# Nanobody variants against a Sphingomonas DM2 domain-containing protein

The target was a DM2 domain-containing protein from Sphingomonas.

Target sequence: MARTAEKSGKGETAAAEKKTKATAKPAAKATGSARGGITAPVTPSADLAEIVGKADLPRSEVVKKVWEYIKKHDLQDAKDRRQINGDDKLQKIFGKPSVSMFEMNKHLSAHLTAKKD

Starting nanobody, numbered sequentially along the chain: QVQLQESGGGLVQAGGSLRLSCAASGGTYNIEIMGWFRQAPGKEREFVAASIWAVGSTYYADSVRGRFTISRDNAKNTVYLEMNSLKPEDTAVYYCAAVGVYIGSGGGVIAEEFWGQGTQVTVSS

The two are predicted to dock like this:
């Protein structure tokens, strides 16, 4: 049985977790460039700069430096390796003691601004 | 909008192997992380494996470590899960997940999670 839920209106999608309220309407596709999102220089906030440095750098390098920091300081939770337990510096970025590795990228994005030319 | 398409699921005997694929398409997002989750009947969705693309690191749940291998093909925005030594408790719907990023209209970097529809893996004893 095919689950082409988009075809039959609002039939139940299998996954309960991904409730975008619009059924498949990526009406906001006119935003952002995927190429610019990972390779273009970004400016870290003051708090993030304590981990990744003050200089503008590509977001890919920010993510790399944060993960190197996490590994160096053994910040992955021992019971749930998906969870990152922030130290003093990282908690300023997370706004809470712990986040998942998937959630962390959202918090990093809040501390990054695209470099303006 | 990124779309994730899983494939490779099926029925296999205990001790056997399967290889799952998940291809990301349909958007201009840069993918930063891709991974796999699974949900067995009556259970919560649980983490299986992830590949952090910027650093080339991989992570596994303890229950699959040593038996499953995640890998990627950067040119195709595709992640693979090679599952060996399968056990009946590996039976689940396997979901691909990804985080993609783009530059928002205010100049902020926006990260967004995407999920596939899932592919069934059934391991018979």
């Amino acid at each position: 049985m095919a689950r082409t839920a988009e075809k039959s209106g609002k039939g139940e999608t299998a996954a309960a977790e991904k409730k975008t309220k619009a059924t498949a309407k990526p009406a906001a596709k006119a935003t952002g460039s995927a190429r610019g999102g990972i390779t273009a220089p970004v400016t870290p906030s003051a708090d993030l700069a304590e981990i990744v440095g003050k200089a503008d750098l590509p977001r890919s390098e920010v993510v790399k430096k944060v993960w190197e920091y996490i590994k160096k300081h053994d910040l992955q939770d021992a019971k749930d390796r998906r969870q990152i337990n922030g130290d003093d510096k990282l908690q300023k970025i997370f706004g809470k003691p712990s986040v998942s590795m998937f959630e962390m990228n959202k918090h990093l994005s809040a501390h990054l601004t695209a470099k303006k030319d | 909008q990124v779309q994730l398409q899983e494939s490779g699921g099926g029925l296999v005997q205990a001790g056997g192997s399967l290889r799952l694929s998940c291809a990301a398409s349909g958007g201009t997002y840069n993918i930063e992380i891709m991974g796999w989750f699974r949900q067995a009947p009556g259970k919560e969705r649980e983490f299986v494996a992830a590949s952090i693309w910027a650093v080339g690191s991989t992570y596994y749940a303890d229950s699959v470590r040593g038996r499953f291998t995640i890998s990627r093909d950067n040119a195709k925005n595709t992640v693979y899960l090679e599952m060996n030594s399968l056990k009946p408790e590996d039976t689940a719907v396997y979901y691909c997940a990804a985080v993609g990023v783009y530059i928002g209209s205010g100049g902020g970097v926006i990260a967004e999670e995407f999920w596939g529809q899932g592919t069934q893996v059934t391991v018979s004893s």

All structures and changes in binding were computed, and none was measured.

## Gly26Pro + Val101Ile

In the binder, Gly26 (CDR1) had no stable target contact, while Val101 (CDR3) lay against target Arg59. The predicted consequence of these substitutions was weaker binding. No reliable pose emerged. Proline may have constrained CDR1, or isoleucine may have crowded Arg59.

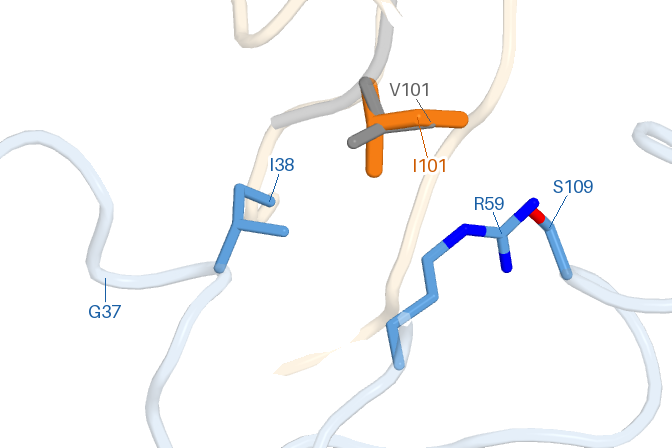
Val101Ile near target Ile38 and Arg59, with the old side chain gray, the new one orange and target residues blue. Dashes in these pictures mark polar contacts in a single prediction; the text follows the consensus of the predictions, so the two can differ.

## Val99Arg + Tyr102Met

Both positions lie in CDR3, where Val99 touched target Phe102 and Asn105, and Tyr102 grazed target Ser33 and Gly37. With these substitutions made, the parent sequence remained the better predicted binder. The variant could not be placed with confidence. A long, charged arginine plausibly suited the aromatic contact poorly, although it was not tested alone.

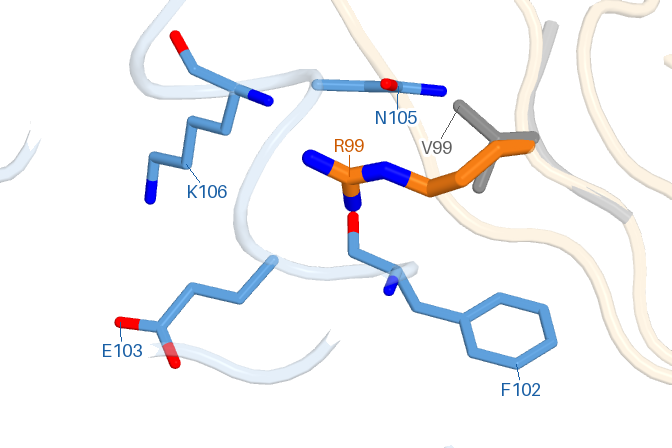
Val99Arg near target Phe102, Asn105 and Lys106.

## Tyr59Thr + Gly104Thr

Binder Tyr59 (CDR2) rested on target Gln76 and Met101, whereas Gly104 (CDR3) had no consistent partner. Owing to this pair, the modelled complex strengthened, and the variant became the parent sequence.

In a shifted pose, Thr59 hydrogen-bonded to target Gln76 and touched Arg81 and Met101. Thr104 made no lasting contact, but binder Ala111 reached target Lys106. Threonine's hydroxyl and methyl groups fit such a mixed polar and nonpolar site, yet the gain could not be assigned to either substitution.

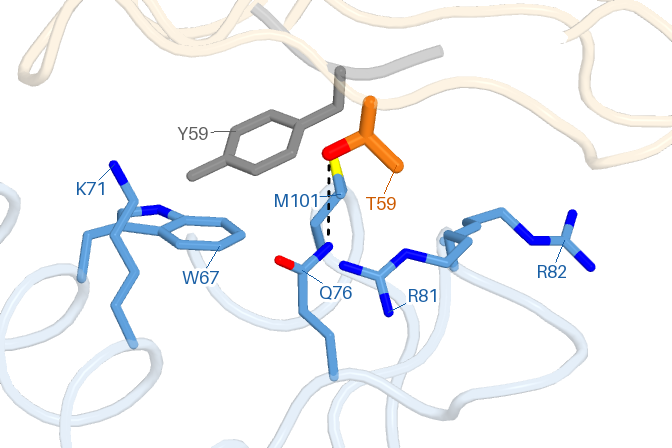
Tyr59Thr near target Gln76, Arg81 and Met101.

## Ala50Leu

Binder Ala50 (CDR2) sat against target Phe102. The binder bearing Ala50Leu was predicted to bind far worse than the parent sequence, and its pose was unresolved. Leucine probably filled space needed by the target's aromatic ring.

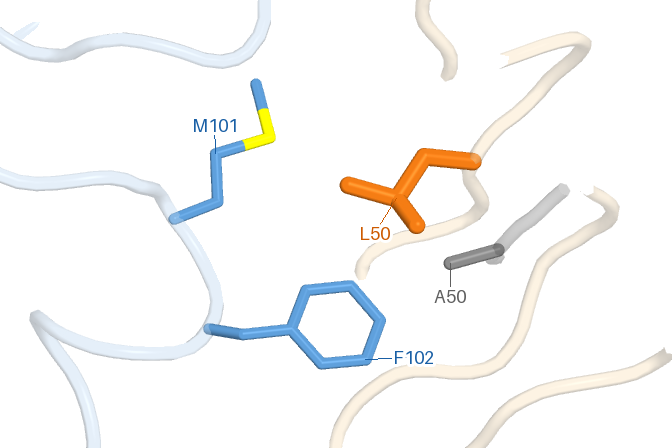
Ala50Leu near target Met101 and Phe102.

## Gly35Val + Ile103Leu

Binder Gly35 (CDR1) made marginal contact with target Phe102, and Ile103 (CDR3) met target Gly37 and Ala114. Predicted affinity declined sharply from that of the parent sequence. No dependable pose was found. Valine may have obstructed Phe102, though leucine's different branching could also have disturbed CDR3.

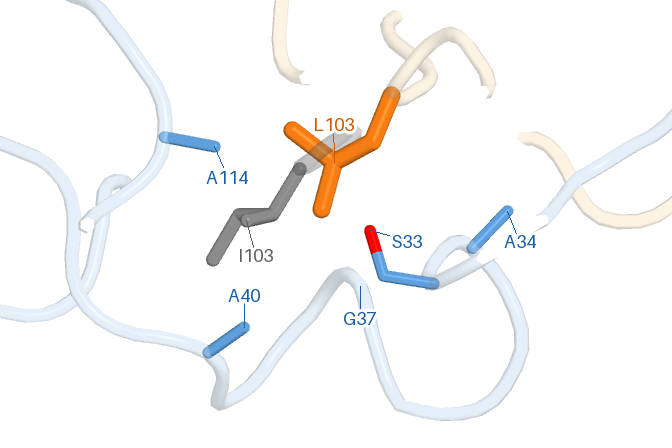
Ile103Leu near target Gly37, Ala40 and Ala114.

## Ile33Arg + Thr59Ser

Binder Ile33 (CDR1) packed against target Met101 and Phe102, while Thr59 hydrogen-bonded to target Gln76 and touched Arg81 and Met101. According to the model, these substitutions probably impaired recognition severely. The binding geometry was uncertain. Arginine brought charge to a hydrophobic patch and serine removed a methyl group, so both may have eroded packing around Met101.

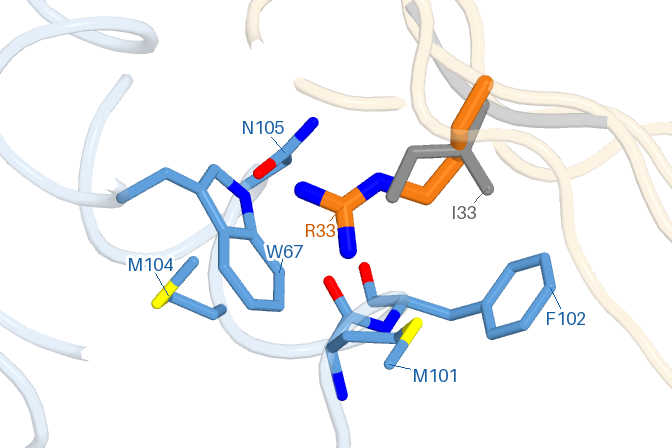
Ile33Arg near target Trp67, Met101 and Phe102.

## Glu32Arg + Val55Ile

Binder Glu32 (CDR1) lay along target Arg59, forming a salt bridge with it and a hydrogen bond to Asn105. Val55 (CDR2) contacted target Lys64 and Trp67. The computed consequence was much weaker binding, with no credible pose. Charge reversal beside Arg59 was the likelier cause, although the larger isoleucine could have contributed.

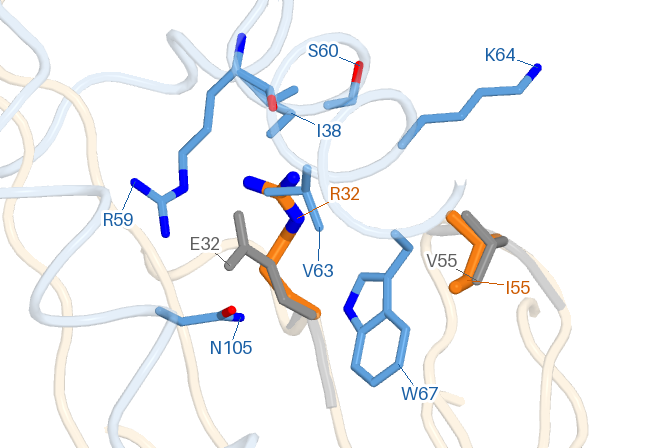
Glu32Arg + Val55Ile near target Arg59, Lys64, Trp67 and Asn105.

## Glu32Tyr + Ile52Phe

Binder Glu32 paired with target Arg59 and Asn105, and Ile52 (CDR2) rested on target Trp67 and Met101. Once both were replaced, the parent sequence was by far the better predicted binder. The variant had no well-defined placement. Tyrosine could not form the salt bridge, and phenylalanine may have been too bulky beside Trp67.

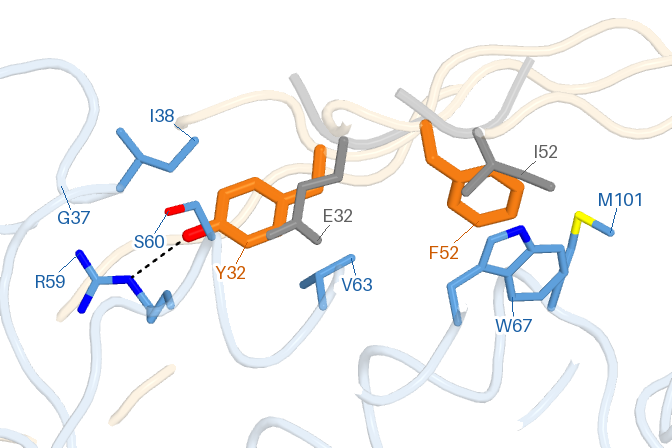
Glu32Tyr + Ile52Phe near target Arg59, Trp67 and Met101.

## Asn30Trp + Val99Leu

Binder Asn30 (CDR1) touched target Ile38, and Val99 touched target Phe102. Owing to these substitutions, the modelled complex weakened greatly. No trustworthy pose remained. Tryptophan may have crowded the target loop around Ile38, or leucine may have presented an unsuitable shape to Phe102.

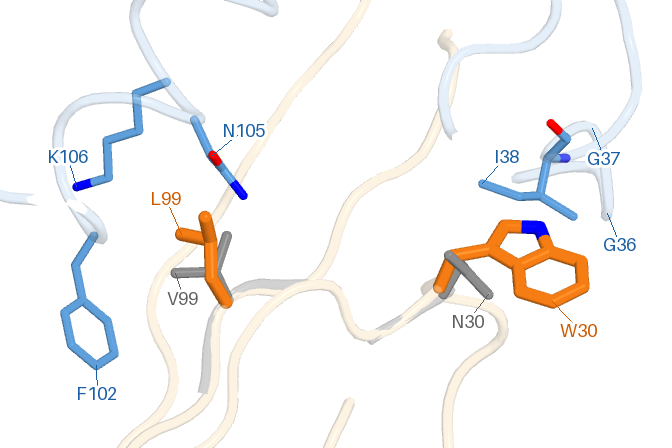
Asn30Trp + Val99Leu near target Ile38, Phe102 and Asn105.

## Val101Ala

Binder Val101 lay against target Arg59. The binder bearing Val101Ala was predicted to bind better than the parent sequence and replaced it.

Alanine kept the Arg59 contact as the pose shifted. Binder Ala54 gained contact with target Lys64, and Ala111 gained a backbone hydrogen bond to target Ser109. The smaller side chain probably let the surfaces settle together, consistent with the earlier decline of the variant containing Ile101.

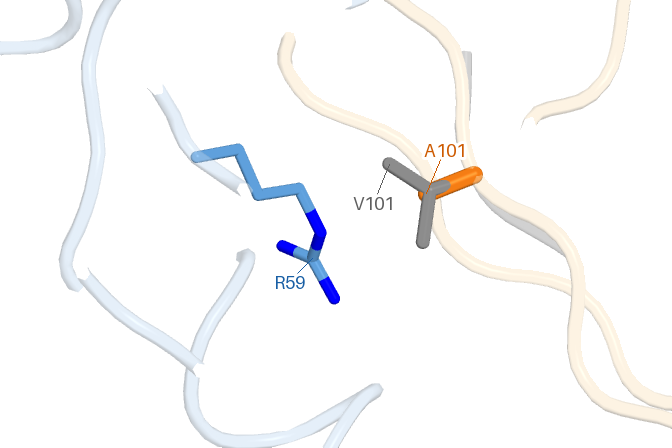
Val101Ala beside target Arg59.

## Gly27Gln

Binder Gly27 (CDR1) had no persistent target contact. Predicted affinity showed no clear departure from the parent sequence, which was retained. The pose moved, but Gln27 also found no stable partner, suggesting that the position lay outside the interface.

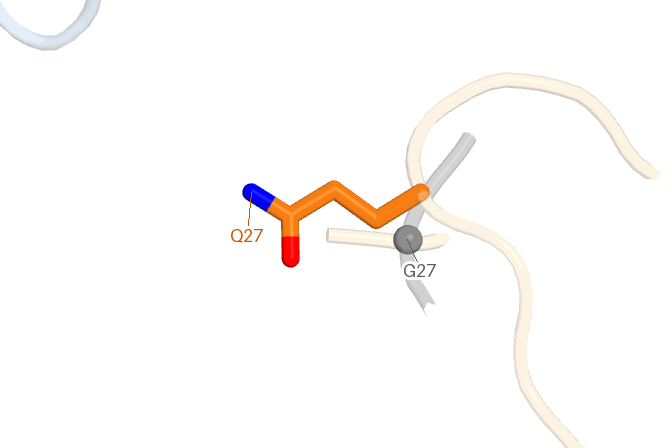
Gly27Gln, with no target residue close enough to be drawn.

## Ile33Leu + Glu113Trp

Binder Ile33 contacted target Met101 and Phe102, and Glu113 (CDR3) only brushed target Phe102. In the model, this pair probably impaired recognition substantially.

Leu33 kept both contacts, while Trp113 packed against target Glu6 and Phe102 and hydrogen-bonded to the Phe102 backbone. In the altered pose, binder Val99 gained target Asn105, and framework Phe37 lost target Arg82. These contacts did not explain so large a decline.

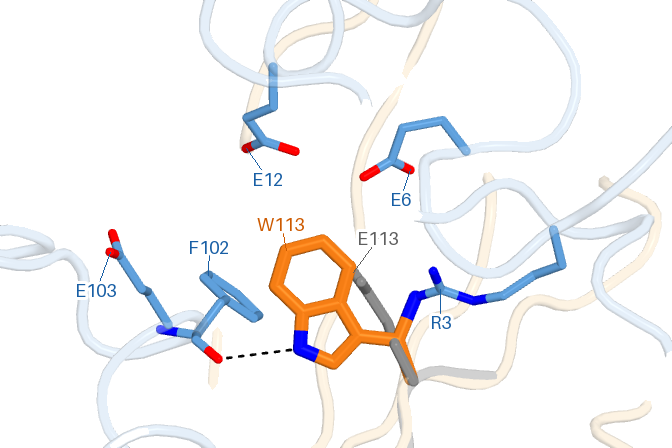
Glu113Trp near target Glu6, Phe102 and Glu103.

## Asn30Ser + Thr59Tyr

Binder Asn30 touched target Ile38, and Thr59 engaged target Gln76, Arg81 and Met101. The predicted consequence was essentially preserved binding, and the parent sequence was kept.

Ser30 still met Ile38. The restored Tyr59 hydrogen-bonded to Gln76 and packed against it and Met101, while the pose shifted and binder Phe37 lost target Arg82. Position 59 thus appeared to accept either hydroxyl-bearing residue, cautioning against crediting Thr59 alone for the earlier gain.

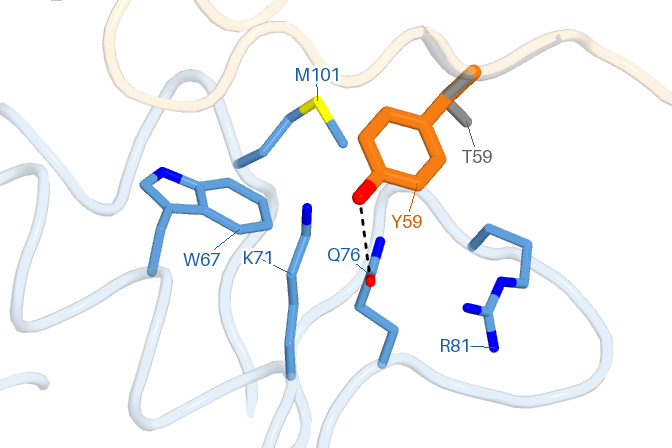
Thr59Tyr near target Gln76, Arg81 and Met101.

## Trp53Phe + Tyr102Arg

Binder Trp53 (CDR2) skimmed target Lys19, and Tyr102 had no regular contact in this parent sequence. With both substitutions made, the parent sequence was outperformed in predicted binding, and the pair was carried forward.

Phe53 had no stable partner, and Arg102 only grazed target Ile38. The pose changed, bringing binder Glu113 against target Lys106. The benefit may therefore have been indirect, as the new side chains' contacts did not account for it.

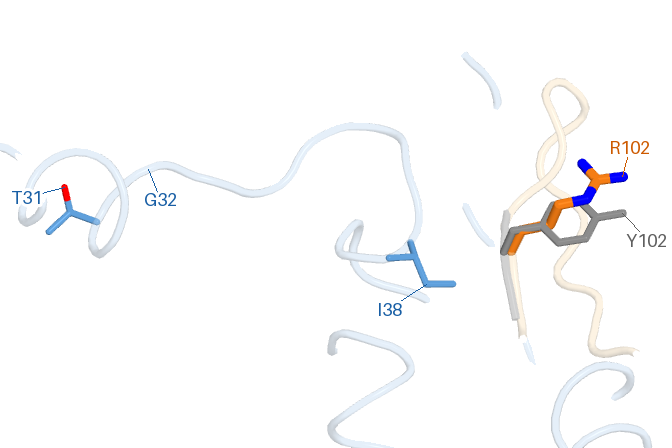
Tyr102Arg near target Thr31, Gly32 and Ile38.

## Val99Ile

Binder Val99 packed against target Phe102. With Val99Ile, the modelled complex stayed about as strong as before, and the substitution was not adopted. Ile99 kept the Phe102 contact, although binder Glu113 lost target Lys106. Isoleucine shares valine's beta branching, which may explain why it was tolerated whereas the variants containing Leu99 or Arg99 fared worse.

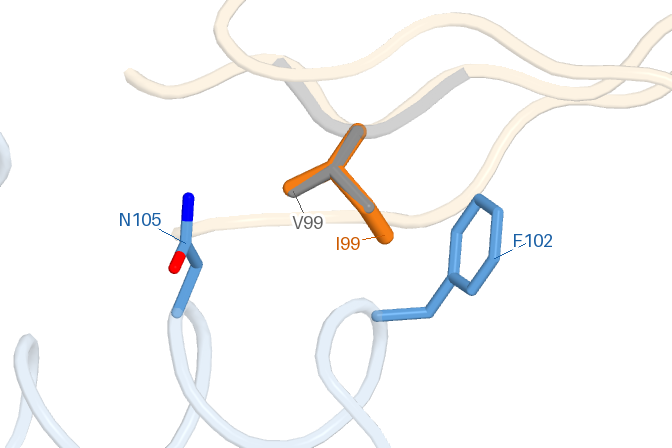
Val99Ile near target Phe102 and Asn105.

## Final design and target preferences

The best design carried Trp53Phe + Tyr59Thr + Val101Ala + Tyr102Arg + Gly104Thr. It was predicted to bind far better than the starting nanobody, through a confidently modelled interface.

Final sequence: QVQLQESGGGLVQAGGSLRLSCAASGGTYNIEIMGWFRQAPGKEREFVAASIFAVGSTTYADSVRGRFTISRDNAKNTVYLEMNSLKPEDTAVYYCAAVGARITSGGGVIAEEFWGQGTQVTVSS

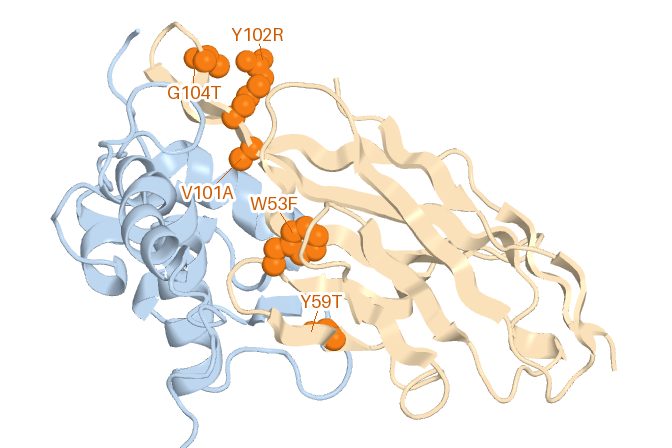
The whole final complex, with the target pale blue, the binder pale orange and side chains that differ from the start as orange spheres.

The predictions favored a close hydrophobic fit around target Met101 and Phe102, supplied by binder Ile33, Phe37, Phe47, Ala50, Ile52 and Val99. Position 50 appeared to need a small side chain, and position 99 accepted valine or isoleucine. Binder Ile52, Ala54 and Val55 extended this nonpolar surface over target Val63, Lys64 and Trp67.

At target Arg59, the predictions favored an acidic residue at binder position 32 and a small one at 101. Threonine or tyrosine at binder position 59 could hydrogen-bond to target Gln76. In CDR3, Ile103 and Val109 added nonpolar packing, while Gly107 and Ala111 made backbone hydrogen bonds with target Ala114 and Ser109, respectively.

The predictions argued against added bulk at binder position 50 and, less certainly because those substitutions came in pairs, against losing the Glu32 charge, enlarging Gly35 or Ile52, or placing arginine against the target's hydrophobic patch.